# Reading a nanobody interface on a Solanum lipid-recognition protein

The surface our binder covers is a patch of strands and neighbouring loops, where aromatic and aliphatic side chains lie among charged ones. It belongs to an MD-2-related lipid-recognition domain-containing protein from Solanum, and the binder is a 126-residue nanobody. Every structure and outcome here is computed, and nobody has measured binding.

Target: MRINSDPIEYIVDIENASSKPAVIYCTIGQDVFKRVVLPGVGPNYIDCPITPQGDNKITCDIDLIVLGKLHVHFDLFNFERDRNNCDDGHFCSWEIQEEGVCMGSKTDCKLFFMWNK

Starting nanobody: QVQLVESGGGLVQPGGSLRLSCAASGSTSGSNIQGWYRQAPGKQRELVAHISSSDNTRYADSVKGRFTISRDNAKNTVYLQMNSLKPEDTAVYYCNEVTRGTTRGGRLHFLQYQSWGQGTQVTVSS

In silico complex, binder last:
């Protein structure tokens, strides 16, 4: 019986709540994607089957496109960190903000990663 | 390719209830996110609730405990049950469906193809 090897669907959404375009570069295992995320366009959804004992992280680099470039490197999804934080429907929501990236919203931010200059 | 039609809006007093329906027609495939958004005059459209094809749900903080999203797959219909309505819930409510887009490198599925309904007005007023 291989119950723990079955993928678990997580939906990660990212909304750009800043005033500037952002470029997102993310990886899981050998799989990569890159996307421009514009302000005011609404959430961008990523459907990711997660294998708890396998590839279980989505790691991203996000650039906020401003003079002087703002950057963050972080785990957009980390199974050990997030399985109890995203259990509320397996949606893991992020906002790109002027000050950094936030899991949640301005009024209820569970994790915050500040831009590095 | 997918057409969405909302119904069930109307005028209701504070504390009342409404049930919105979103009927989908046309071609759809497996991994979809269906949801309800709302837009009040002069404000940005905001998320109210999502439901995934696996019945995972998410709600805006402002509606948690009062609104429930559900789905009837036999009817291709998503519902929003709205209880304990407040004047602040007054808005045009839109349903949407987000389906799989193209991803590079395999297993990440970027869900970016969105279809929107025409909207249904909900007015909460004495």
């Amino acid at each position: 019986m291989r119950i723990n090897s079955d993928p678990i669907e997580y939906i990660v959404d990212i909304e750009n709540a800043s005033s500037k375009p952002a470029v997102i570069y993310c990886t899981i295992g050998q799989d990569v994607f890159k996307r421009v995320v514009l302000p005011g366009v609404g959430p961008n959804y990523i459907d990711c089957p997660i294998t708890p004992q396998g590839d279980n992280k989505i790691t991203c680099d996000i650039d906020l496109i401003v003079l002087g470039k703002l950057h963050v490197h972080f785990d957009l999804f980390n199974f050990e960190r997030d399985r109890n934080n995203c259990d509320d429907g397996h949606f893991c929501s992020w906002e790109i903000q002027e000050e950094g990236v936030c899991m949640g919203s301005k009024t209820d931010c569970k994790l915050f990663f500040m831009w590095n200059k | 390719q997918v057409q969405l039609v909302e119904s069930g809006g109307g005028l209701v007093q504070p504390g009342g209830s409404l049930r919105l329906s979103c009927a989908a027609s046309g071609s759809t495939s497996g991994s979809n996110i269906q949801g309800w958004y709302r837009q009040a005059p002069g404000k940005q459209r905001e998320l109210v609730a999502h439901i995934s094809s696996s019945d995972n749900t998410r709600y805006a903080d402002s509606v948690k405990g009062r609104f429930t999203i559900s789905r009837d797959n036999a009817k291709n219909t998503v519902y929003l049950q709205m209880n304990s309505l407040k004047p602040e819930d007054t808005a045009v409510y839109y349903c949407n469906e987000v389906t799989r887009g193209t991803t590079r490198g395999g297993r990440l599925h970027f869900l970016q193809y969105q279809s929107w309904g025409q909207g249904t007005q909900v007015t909460v007023s004495s």

Numbering runs sequentially along each chain, with no antibody scheme. All substitutions are in the binder, and each variant is compared with its parent, the best design up to that point.

## 1. I33W, G106R and F110Y

In CDR1, I33 rests on the target's I11 and Y45. In CDR3, G106 grazes target D31, and F110 lies against target F33, R35 and I46. What happens if all three grow?

The modelled interface deteriorates, and the parent stays. No reliable pose emerges, so crowding is only a guess, and we cannot single out one substitution.

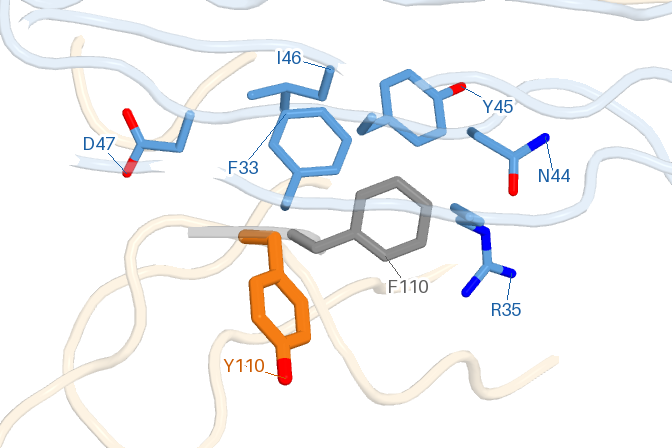
F110Y, laid onto the parent's pose near target F33, R35 and I46, with the old side chain gray, the new one orange and target residues blue. These views use one predicted model apiece and draw its polar contacts as dashes; a bond that most other predictions lack is treated as absent in the text.

## 2. T103W

T103, in CDR3, has no lasting contact with the target. What does a large aromatic ring do here?

By the model, this variant is less likely to bind, and it is dropped. Its placement is uncertain, and with no old contact to lose, the contacts offer no explanation.

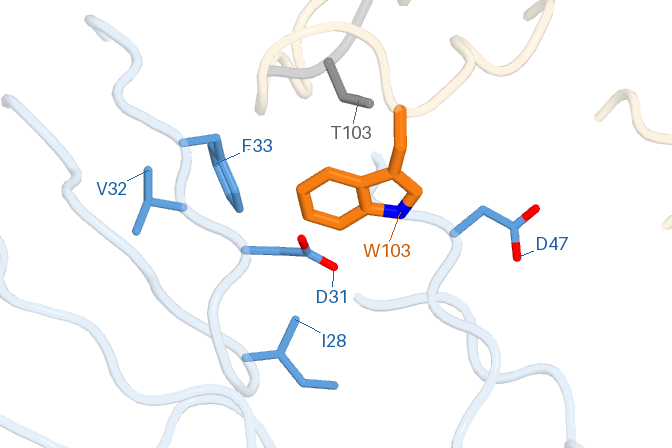
T103W, laid onto the parent's pose near target I28, D31 and F33.

## 3. S52Q, G106E and L111V

S52, in CDR2, touches target F91, and G106 brushes target D31. L111 packs against target Y45 and pairs with it backbone to backbone. How do glutamine, glutamate and valine fare in their places?

The modelled interface deteriorates, so we keep the parent. The variant cannot be docked with confidence. Glutamate beside an aspartate could be repelled, but either of the other substitutions might be responsible.

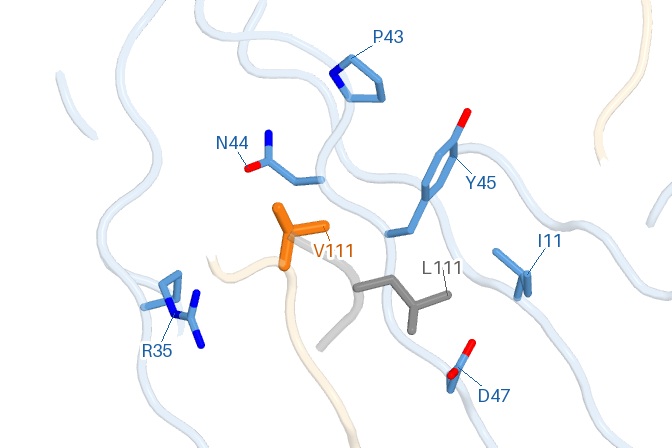
L111V, with target P43, N44 and Y45.

## 4. S52L, R107E and F110Y

S52 meets target F91, and F110 meets target F33, R35 and I46. R107, in CDR3, packs against target I28, hydrogen-bonds to D31 and forms salt bridges with D31 and D55. What follows from reversing its charge while enlarging the other two?

The variant is far less likely to bind, by the model, and is discarded. There is no trustworthy pose. An acid facing the target's aspartates is a natural suspect, although it is not tested alone.

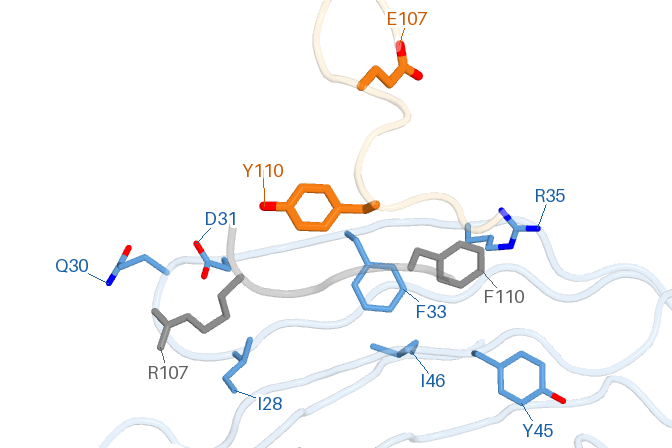
R107E and F110Y, laid onto the parent's pose near target D31, F33 and R35.

## 5. T57N

T57, in CDR2, only skims the target's D88, G89 and F91. Does exchanging one small polar residue for another matter?

It does: the modelled interface deteriorates, and threonine stays. The model settles on no pose, and such faint contacts do not explain why. Perhaps threonine's branched side chain supports the local backbone.

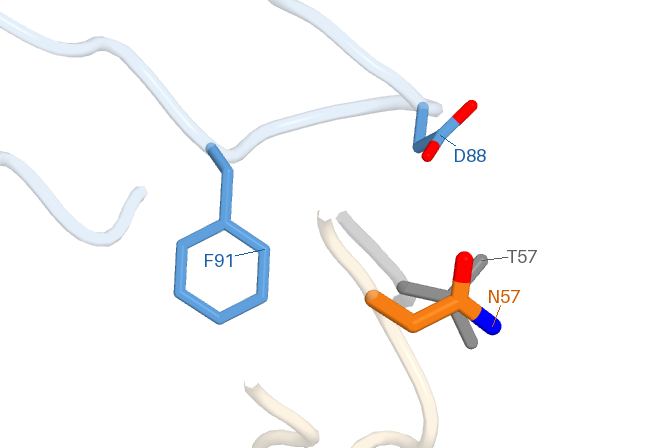
T57N, with target D88 and F91.

## 6. Q112Y

Q112, late in CDR3, just reaches target R35. Aromatic rings can stack against arginine, so how does tyrosine do?

Binding becomes less likely, by the model, and the parent stands. With the pose unresolved, we have no evidence of stacking and no clear cause.

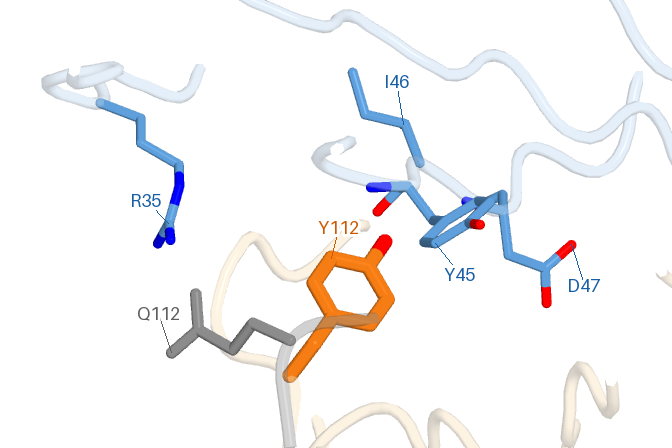
Q112Y, laid onto the parent's pose near target R35, Y45 and I46.

## 7. N56Y, R58K and F110E

In CDR2, N56 touches target G89, H90 and F91, while R58 leans on F91 and hydrogen-bonds to S93. F110 covers target F33, R35 and I46. What if one position gains a ring, one becomes lysine and one trades its ring for an acid?

The modelled interface improves, and this variant becomes the parent. Y56 packs against target H90 and F91. K58 keeps the old contacts and adds target D87, while E110 retains only F33. Tyrosine plausibly suits the neighbouring rings, and glutamate the nearby positive R35, though no salt bridge appears in this pose. The credit belongs to the set.

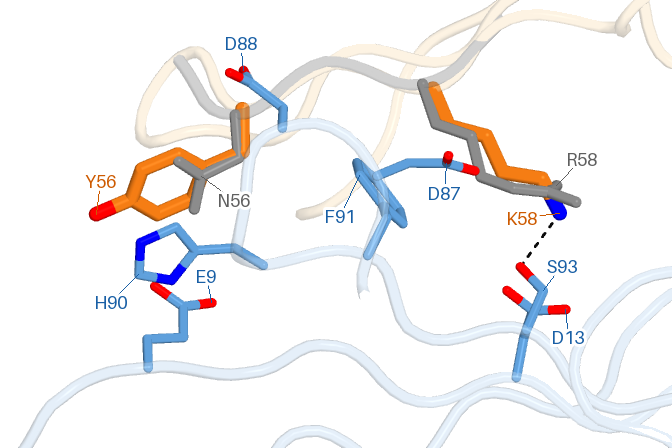
R58K and N56Y, with target D87, H90, F91 and S93.

## 8. Y56H, R100L and H109L

Y56 sits against target H90 and F91. In CDR3, R100 lies on target Y45 and forms a salt bridge with D47, which H109 also touches. What do a smaller ring and two leucines bring?

The modelled interface deteriorates, and none is kept. H56 holds the same partners, and L109 pairs with the backbone of target D47. L100 touches D47 but cannot balance its charge, a likely cost. Elsewhere, binder S31 gains a hydrogen bond to that aspartate, while binder L108 leaves target F33.

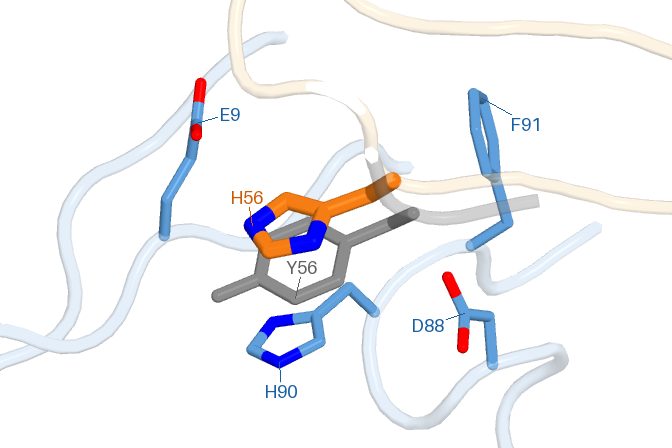
Y56H, with target H90 and F91.

## 9. L108Y, H109Y and E110Y

L108 nestles in a largely hydrophobic patch that includes target I28, F33, I46 and C48. H109 touches target D47, and E110 target F33. How does CDR3 take three consecutive tyrosines?

This variant is less likely to bind, by the model, so the parent remains. The pose shifts. Y108 keeps target I28 and C48 and reaches the backbone of D55, but loses F33 and I46. Y109 and Y110 keep their predecessors' partners. Binder T103 now hydrogen-bonds to target D31, while R107 loses its salt bridge there. The rings together may be too bulky for the old arrangement.

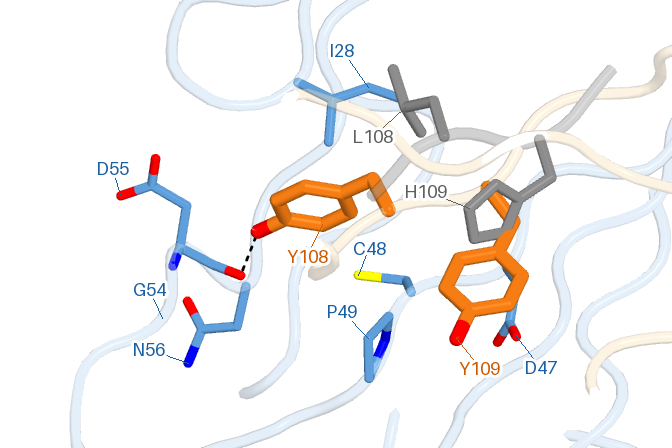
L108Y and H109Y, with target I28, D47, C48 and D55.

## 10. G101S, T103W and L108Y

Neither G101 nor T103 engages the target steadily, while L108 occupies the patch around target I28 and F33. What comes of serine, tryptophan and tyrosine together in CDR3?

The modelled interface improves, and all three carry forward. S101 still has no regular partner, but W103 packs against target P49. Y108 lies on target I28, D31 and F33, with a backbone hydrogen bond to D31. Binder Y56 gains a hydrogen bond to target H90, R107 lets go of target D55, and binder D61 no longer sits near the like charge of target D108.

Both T103W and L108Y appeared earlier in losing variants, so their value seems to depend on the surrounding sequence.

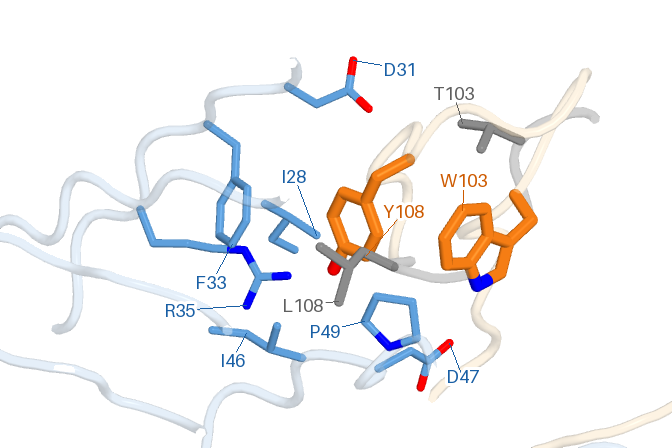
L108Y and T103W near target I28, D31, F33 and P49, with the old binder laid onto the new pose.

## 11. G30S, N32S and V98P

G30 and N32, in CDR1, have no consistent target partner. V98, in CDR3, rests on target Y45. How do two serines and a proline play out?

By the model, binding is less likely, and we stay with the parent. S30 remains free, S32 grazes target D47, and P98 still touches Y45. Farther away, salt bridges vanish between binder R100 and target E9, and between binder R107 and target D31. Proline may be reshaping the loop from its base.

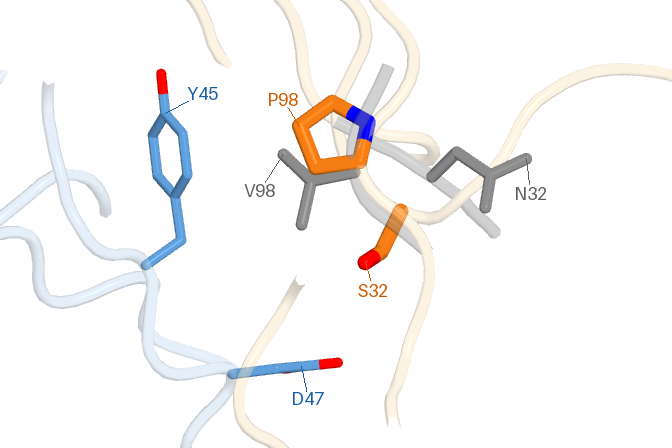
V98P and N32S, with target Y45 and D47.

## 12. S54N

S54, in CDR2, hydrogen-bonds to target E9. What changes with a longer amide side chain?

The variant is more likely to bind, by the model, and becomes the parent. N54 gives up E9, hydrogen-bonds to the backbone of target D6 and I8, and packs against D6. Binder S31 and S53 also gain hydrogen bonds to D6, and V98 reaches target P43, although R100 loses its salt bridge with E9. This substitution earns the credit alone, probably because an amide, both donor and acceptor, suits exposed loop backbone.

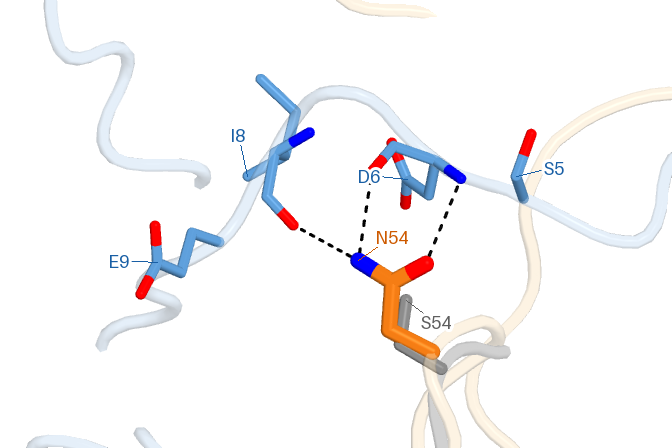
S54N, with target D6, I8 and E9.

## 13. N32S, T99P and T102R

N32 now brushes target R2. In CDR3, T99 has no stable contact, while T102 touches and hydrogen-bonds to target D47. What happens with arginine by that acid, alongside a serine and a proline?

The modelled interface deteriorates sharply, and the parent is retained. No dependable pose remains. Proline may distort CDR3, or arginine may not fit where threonine does; this variant cannot tell us which.

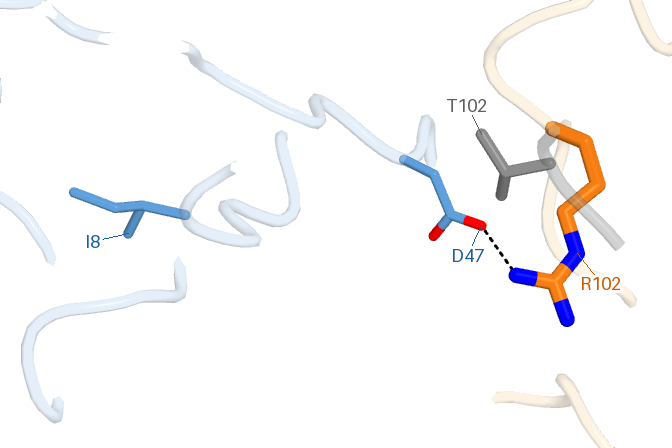
T102R, with target I8 and D47.

## 14. V98P

V98 now lies against both P43 and Y45 of the target. What does proline do here by itself?

It makes the design much less likely to bind, by the model, so valine stays. The model cannot place the binder convincingly. Proline lacks a backbone NH and restricts the chain's angles, which supports the idea that it disturbs the base of CDR3.

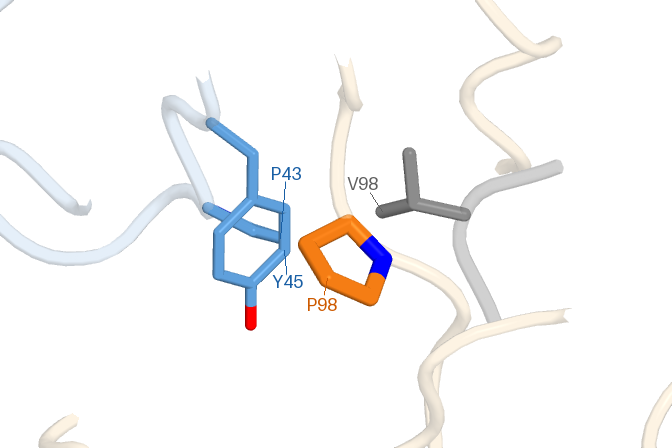
V98P, laid onto the parent's pose near target P43 and Y45.

## 15. H50L, V98P and E110Y

H50, in CDR2, packs against target D13, Y45 and F91 and hydrogen-bonds to Y45. V98 touches target P43 and Y45, and E110 now forms a salt bridge with target R35. How do leucine, proline and tyrosine combine?

The modelled interface deteriorates greatly, and the parent holds. Again the pose is uncertain. Leucine cannot make histidine's hydrogen bond, nor tyrosine the salt bridge, but V98P alone already causes a large loss, so their costs remain unknown.

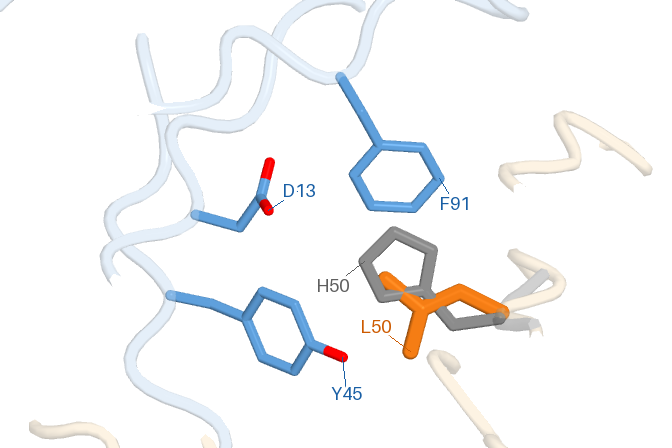
H50L, laid onto the parent's pose near target D13, Y45 and F91.

## What this target wants

The best design is variant 12, carrying S54N, N56Y, R58K, G101S, T103W, L108Y and F110E. By the model it is far more likely to bind than the start, though its predicted interface is only moderately confident.

Final nanobody: QVQLVESGGGLVQPGGSLRLSCAASGSTSGSNIQGWYRQAPGKQRELVAHISSNDYTKYADSVKGRFTISRDNAKNTVYLQMNSLKPEDTAVYYCNEVTRSTWRGGRYHELQYQSWGQGTQVTVSS

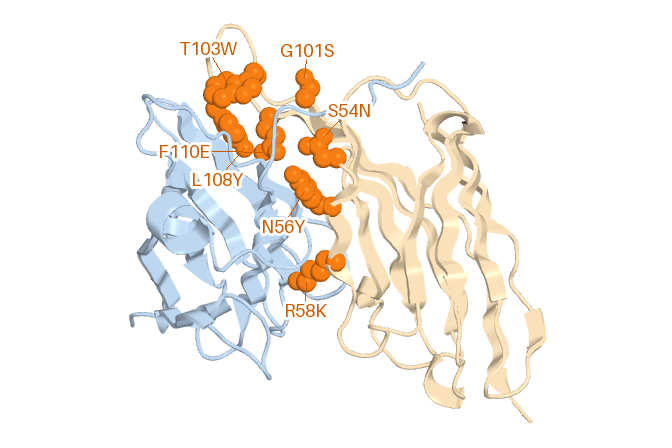
The whole final complex, target pale blue and binder pale orange, with side chains that differ from the start as orange spheres.

The predictions favor a compact core over target Y45 and F91, supplied by binder I33, H50, S52 and V98, with histidine adding a hydrogen bond. Aromatic rings flank it: binder Y56 by target H90, W103 on target P49, and Y108 on target I28 and F33. These rings succeed only in combinations, so none has a demonstrated benefit alone.

Around that core, the predictions favor matching polar groups. Binder K58 meets target D13, R100 meets D6 and D47, and R107 meets D31, while the binder's acids E97 and E110 face target R2 and R35. The best isolated gain is asparagine at binder position 54, against the backbone of target D6 and I8.

They argue most clearly against proline at binder position 98, and also against T57N and Q112Y, each tested alone on the starting design. With less certainty, they disfavor an acid at 107, leucine at 100 and tyrosine at 110, which appear only in losing combinations.